The target was a G domain-containing protein from Bacteroidia.

Target sequence: MEQKLLIGVLGNLGAGKTTTWNNFFGRNVHTGKNVRHITIHDQKIPVFLINGAPLERKTNLEYILPDEDPKIVLSSFLYHKDVKQNFEFFIKKGYDLYILWLNPGYSDPDDKFLFYNAGIINYLMSNGATVSVKNGKMMPEFRVNDIKNYLYAWYKTHSNLEYK

Starting minibinder sequence: NALEEVQKAMEEAVEELKKGKSKGDKSFSDIISELDKNLKKLDKSFEDFFENSPDSEHPEELFYDILNEFLRKVQREFRRQ

This is the structural model for those sequences.
Amino acid sequence: MEQKLLIGVLGNLGAGKTTTWNNFFGRNVHTGKNVRHITIHDQKIPVFLINGAPLERKTNLEYILPDEDPKIVLSSFLYHKDVKQNFEFFIKKGYDLYILWLNPGYSDPDDKFLFYNAGIINYLMSNGATVSVKNGKMMPEFRVNDIKNYLYAWYKTHSNLEYK
Amino acid sequence: NALEEVQKAMEEAVEELKKGKSKGDKSFSDIISELDKNLKKLDKSFEDFFENSPDSEHPEELFYDILNEFLRKVQREFRRQ
Repeated sequence: MEQKLLIGVLGNLGAGKTTTWNNFFGRNVHTGKNVRHITIHDQKIPVFLINGAPLERKTNLEYILPDEDPKIVLSSFLYHKDVKQNFEFFIKKGYDLYILWLNPGYSDPDDKFLFYNAGIINYLMSNGATVSVKNGKMMPEFRVNDIKNYLYAWYKTHSNLEYK
Repeated sequence: NALEEVQKAMEEAVEELKKGKSKGDKSFSDIISELDKNLKKLDKSFEDFFENSPDSEHPEELFYDILNEFLRKVQREFRRQ
């Protein structure tokens, strides 16, 4: 069985989701039709980028993703009650979920760090997701390093399955 | 102090989740509902934490460390099943 990974950046409008992915790649990036590569240490890792949360783009995930499921998807997600449908799409396809929650987001009020009542975090945790919380007002490089470390460790653990 | 109160609230929430799962009468739906309830209680503790710890040199970093540790504990409880 092929293992698949979703790394998501979850937050409100203007939370820093696009900034996170641009910093991750070291340049401005957009959702494309093809798998990209990111080099981390000694590994050139294939990833599919969804920069621009599906709910913000008002586009269904089946129209964004290629026909063959990418092994690794990097995506933005809007913190909204309907985002559960976006996560369900990946959960049903068997993706491991690592979700970086930006709270507060960059554009949120400074004292607006609160758990949202939509139950999104409860949904993610009860479906086996790994969730980390970051302050979206801080420099993006710190959360980007965490994402890179997680991706590298995951890829190293799961890349050995290719030599069977 | 305020840090200890937040940590205690988190530990209580995790223990409540463990008891709900270990009693054998709880459905998955009930466990999700109790998780949401426990997170709402934790939110109140975090509000108290910020209000009562103005002198901390790095209160944001400490808060996020505590919250992420709590999320790890909750994740481990769900994965034990």

All structures and binding outcomes described here were predicted computationally rather than measured.

The first candidate, V74G in binder helix 3, was a poorer predicted binder than the starting design. V74 had rested against target M125, and with glycine the complex could not be modelled reliably. Glycine offers no side chain to cover methionine and tends to weaken helices, and either effect may have contributed.

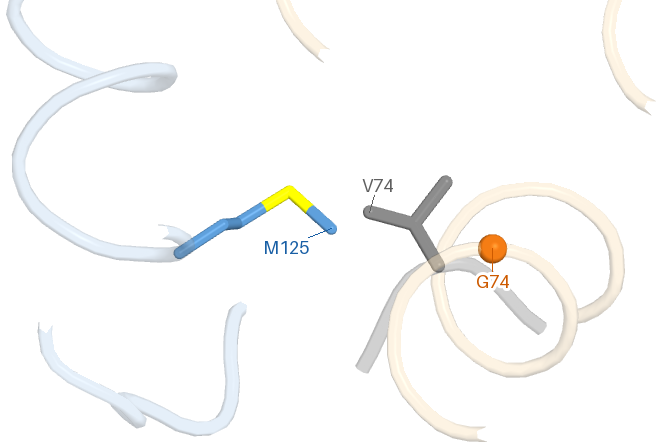
V74G beside target M125, with the old side chain gray, the new one orange and target residues blue. Here and below, any dashes link polar atoms that lie close in one sampled model; the text goes by what most predictions agree on, which may be fewer bonds.

With F46V in helix 2, computed binding went up, and this candidate became the baseline. Neither residue touched the target consistently, so the contacts did not explain the gain.

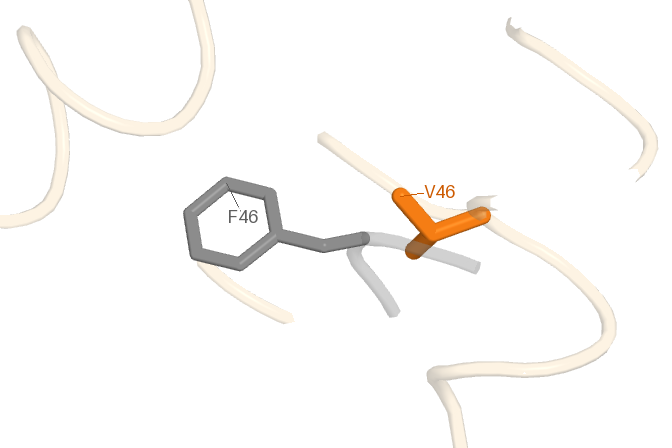
F46V, with the old binder overlaid on the new pose and no target residue near enough to draw.

D43S, also in helix 2, was disfavored by the calculation. The aspartate had only grazed target K112, while serine made no lasting contact, and binder L67 lost its contact with target F115. Removing a negative charge near lysine may have mattered, although the original interaction was marginal.

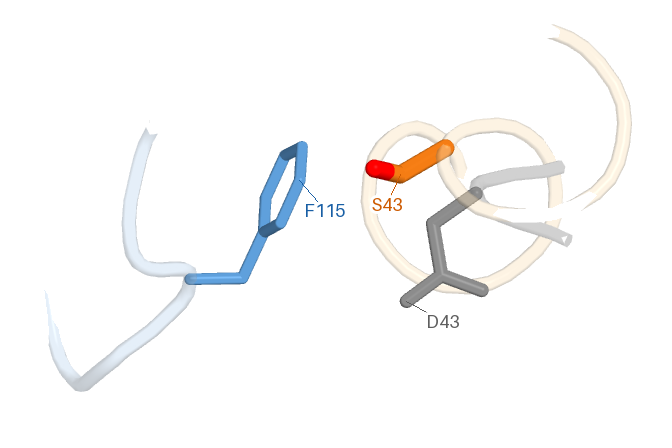
D43S near target F115, with the old binder overlaid on the new pose.

L35F in helix 2 was predicted to stabilize the complex greatly and was carried forward. Leucine had made no consistent contact in the baseline, whereas the larger phenylalanine reached target N122. Binder I32 also met target S126, although binder L67 left target V133. The ring may have helped seat helix 2 against the target helix.

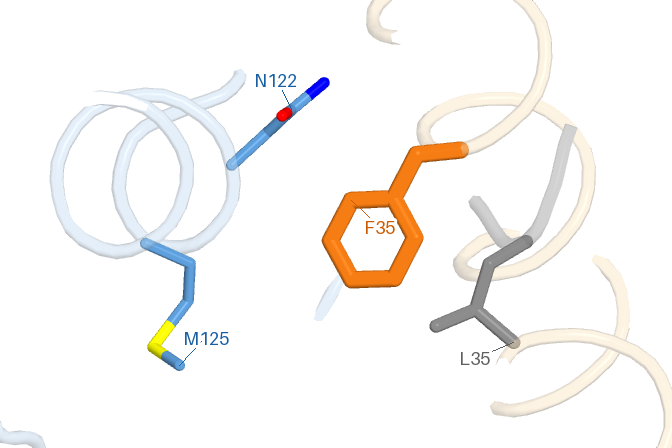
L35F near target N122 and M125, with the old binder overlaid on the new pose.

Computed binding fell sharply with F50M/L71I/F78Y/R79Y, which yielded no dependable binding arrangement. In the baseline, F50 in helix 2 had lain against target D111 and F113. In helix 3, L71 had covered target V131 and V133, F78 had covered M125 and S126, and R79 had hydrogen-bonded to the G128 backbone. All of these sites were altered together, so no single change could be blamed.

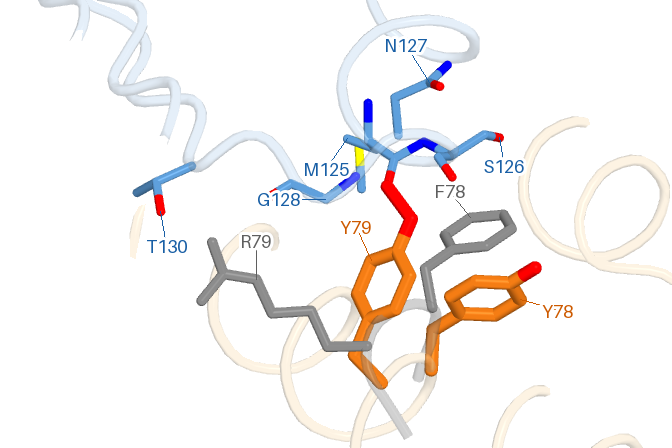
R79Y and F78Y with target M125, S126, N127, G128 and T130.

The candidate I32A/D43S/S53V/F63L was a poorer predicted binder. In helix 2, A32 kept the backbone hydrogen bond to target N122 but no longer reached S126, and position 53 stayed clear of the target. D43 had by now engaged target L114, F115 and Y116, hydrogen-bonding to the backbones of the latter two. Serine retained the F115 bond and only a contact with Y116. In helix 3, L63 scarcely reached target F113, which phenylalanine had contacted fully. Binder D36 also lost its bond to target N122. The smaller side chains plausibly thinned the interface.

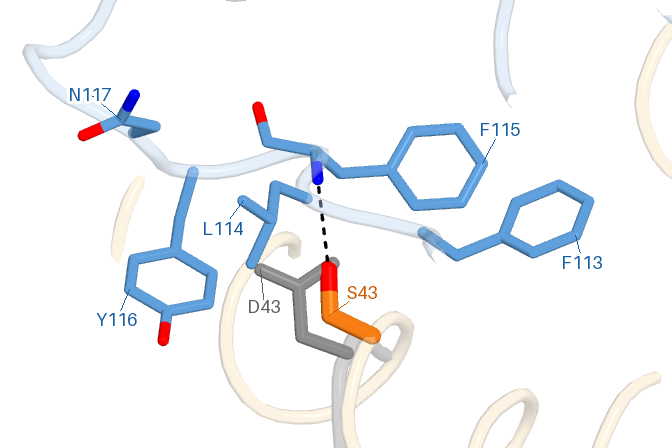
D43S beside the target segment from F113 to N117.

D36E in helix 2 was predicted to destabilize the complex severely. Aspartate had touched target Y116 and hydrogen-bonded to N122, but glutamate only brushed N122. Binder I32 lost its links to target N122 and S126, and binder F35 also left N122. Because the charge was unchanged, the extra length probably disturbed the fit of this part of the helix.

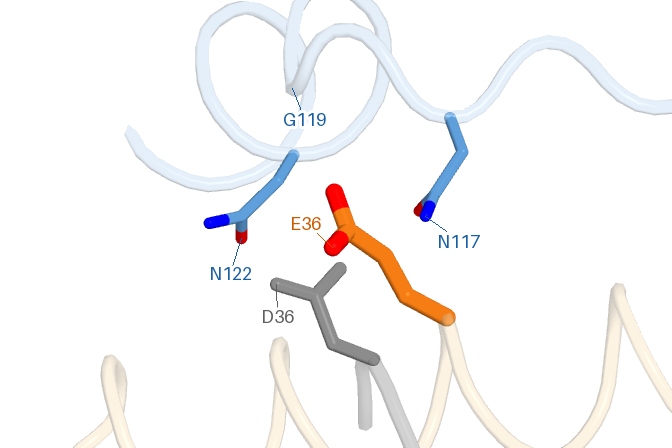
D36E near target N117, G119 and N122, with the old binder overlaid on the new pose.

The calculation favored F28H/E47D/P54K/L67A, which became the new baseline. In helix 2, H28 skimmed target S126 as phenylalanine had, and D47 came into faint contact with target F113 and L114. Loop position 54 remained unengaged. In helix 3, A67 gave up target F113 but kept F115, which now also met binder M10, V46 and F70. Binder F50 lost target D111, and binder E60 lost its hydrogen bond to target N135. Alanine may have made room for F115 to settle among the binder helices, though its effect was not isolated.

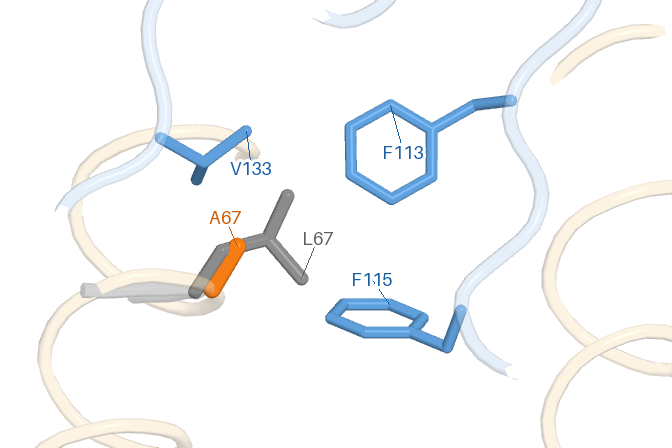
L67A with target F113, F115 and V133.

L42M/F63W/N68D/F78L was a much poorer predicted binder. M42 in helix 2 preserved the contact with target F115. In helix 3, W63 kept target F113 but lost F115, and L78 kept M125 but lost S126. D68 retained the hydrogen bond to the target V133 backbone but not the one to S132, perhaps because aspartate lacks the donor group of asparagine. Binder V46 and L71 also parted from target F115 and V133, respectively, so the losses were widely spread.

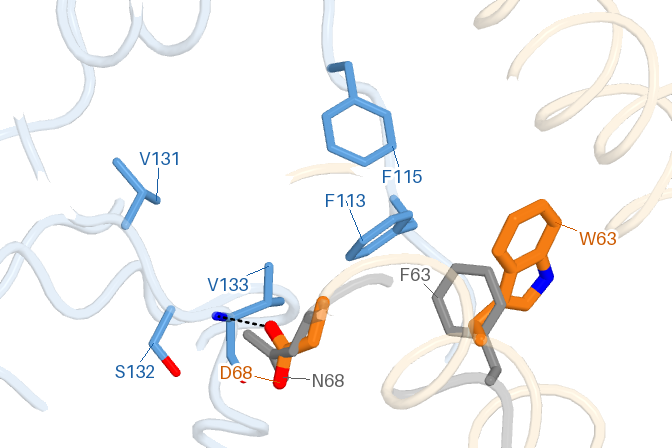
N68D and F63W with target F113, F115, V131, S132 and V133.

For K40I/D47I/F63R/N68W, computed binding dropped steeply, and the binder could not be placed with confidence. K40 had leaned on target Y116, while D47 had been peripheral. F63R put a charge where a ring had met target F113 and F115, and N68W replaced a small hydrogen-bonding partner of target S132 and V133 with a bulky ring. Both seemed chemically unsuitable, but neither was tested alone.

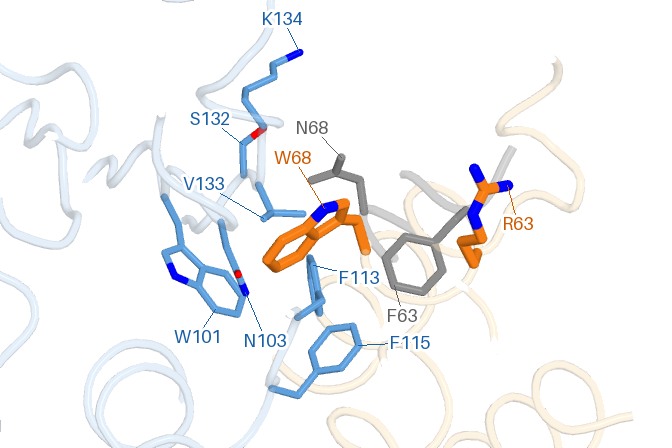
N68W and F63R near target W101, N103, F113, F115 and S132 to K134, with the variant overlaid on the earlier design's pose.

I32A/D43S/F50Y/P59A was a better predicted binder and replaced the baseline. Y50 extended the contact at that position from target F113 to D111 and K112, a polar stretch that may suit a hydroxyl-bearing ring. A32 kept its backbone bond to target N122 but left S126, where binder H28 gained a hydrogen bond to the backbone. S43 touched only target F115, without the backbone bonds of aspartate, and position 59 in helix 3 remained out of contact. Binder D36 switched its hydrogen bond from target N122 to Y116, while binder F35 and F70 lost target N122 and F115, respectively. I32A and D43S had both appeared in disfavored candidates, so the gain may have come from the accompanying changes or the altered background.

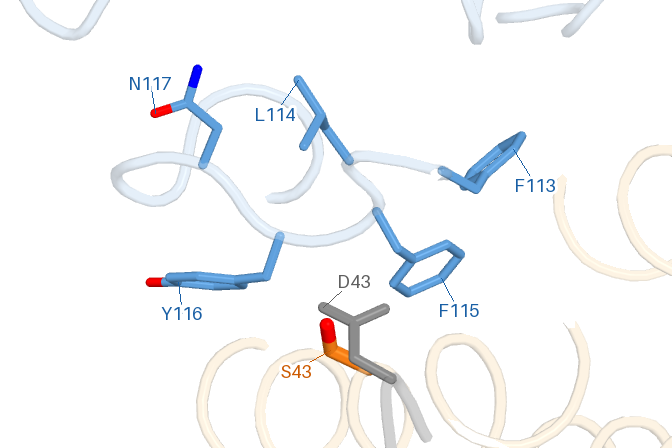
D43S and target residues F113 through N117.

F78L in helix 3 was strongly disfavored by the calculation. Phenylalanine had spanned target M125 and S126, whereas leucine reached only M125. Binder M10 lost target F115, and binder D36 lost target Y116. New interactions, including a salt bridge from binder D47 to target K112, did not compensate. The broad ring appeared to anchor this end of the interface, and its loss may have contributed to the earlier setback that included F78L.

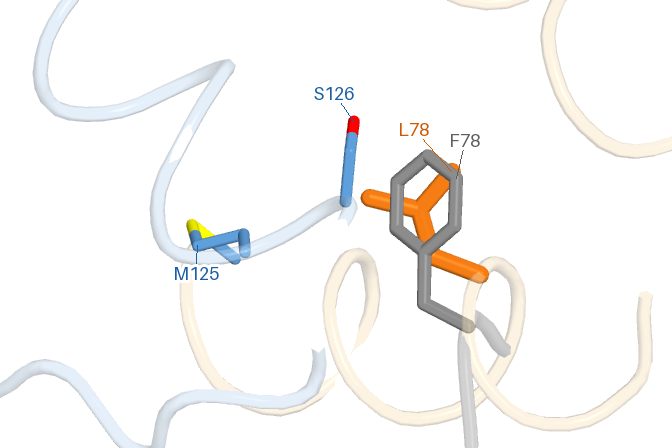
F78L beside target M125 and S126.

A32L/S43Q/Y50W/Q75F was predicted to destabilize the complex markedly. L32 lost the backbone bond to target N122, only grazing it and S126, and binder H28 detached from S126. Q43 hydrogen-bonded to the target F113 and F115 backbones, while W50 kept D111 and F113 but lost K112. In helix 3, F75 lay along target G128, A129 and T130, giving up the M125 contact and the T130 hydrogen bond of glutamine. The added bulk, despite making new contacts, may have displaced better-fitting ones.

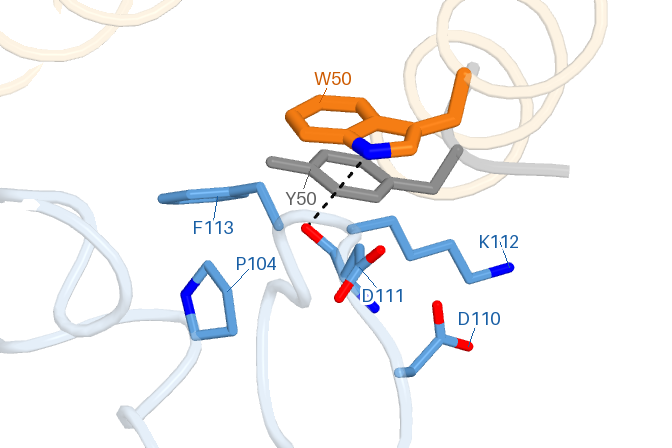
Y50W with target P104 and D110 to F113.

Computed binding went far down with K54H/V74Y/Q75H/F78L. Loop residue K54 had by then hydrogen-bonded to the target D110 backbone and touched D111, but the shorter histidine did neither. Y74 made only glancing contact with target N122 and M125. H75 traded target M125 and T130 for G128 and A129, bonding to the A129 backbone. L78 again lost target S126, as did binder H28. Since F78L alone had caused a large decline, the cost of the other changes was uncertain.

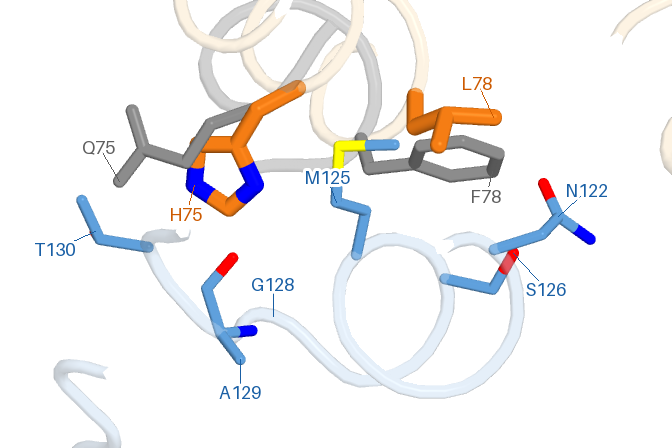
Q75H and F78L with target N122, M125, S126, G128, A129 and T130.

Y64W in helix 3 gave a far poorer predicted binder, with no trustworthy model of the complex. Tyrosine had hydrogen-bonded to the target N103 backbone while nestling against F113, V133, K134 and N135. Tryptophan is larger and lacks the hydroxyl, so it probably could not reproduce that fit.

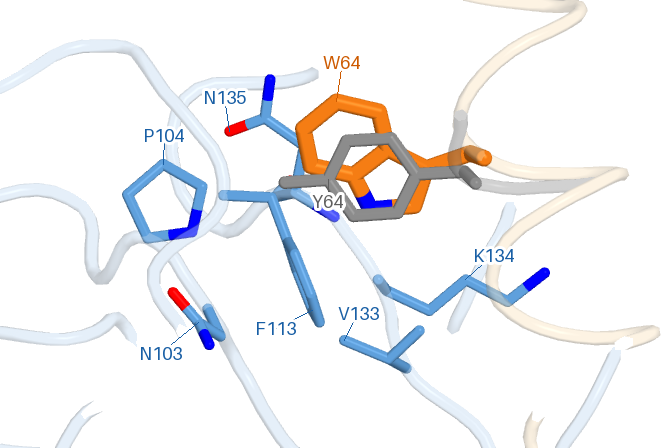
Y64W among target N103, P104, F113, V133, K134 and N135.

The best design overall came from the I32A/D43S/F50Y/P59A candidate and also carried F46V, L35F and F28H/E47D/P54K/L67A. It was a far better predicted binder than the starting design, with a confidently modelled interface.

Final sequence: NALEEVQKAMEEAVEELKKGKSKGDKSHSDIASEFDKNLKKLSKSVDDFYENSKDSEHAEELFYDIANEFLRKVQREFRRQ

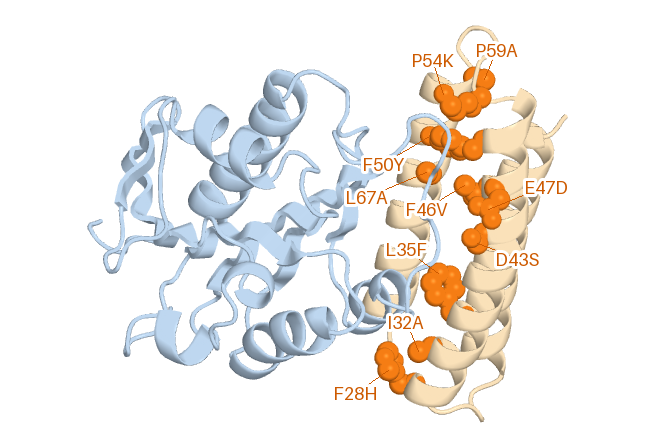
The final complex, with the target pale blue, the binder pale orange and side chains that differ from the start as orange spheres.

Overall, the predictions favored nonpolar cover for target F113, F115 and M125, bordered by well-fitted hydrogen bonds. Single changes gave the clearest guidance on the binder: tyrosine at 64 against the target N103 backbone and V133, phenylalanine at 78 across target M125 and S126, valine at 74 beside target M125, and the short aspartate at 36 near target Y116 and N122. F35 and V46 were also preferred, although F35 ended without a steady target contact.

With support only from combined changes, the predictions favored binder Y50, F63 and a small residue at 67 around the target F113–F115 loop, along with K54 reaching target D110. Along the target strand, they favored nonpolar L71 and hydrogen-bonding N68, Q75 and R79. The changes to avoid were glycine at 74, leucine at 78, glutamate at 36, tryptophan at 64 and, more tentatively, a charge at 63 or rings in place of the amides at 68 and 75.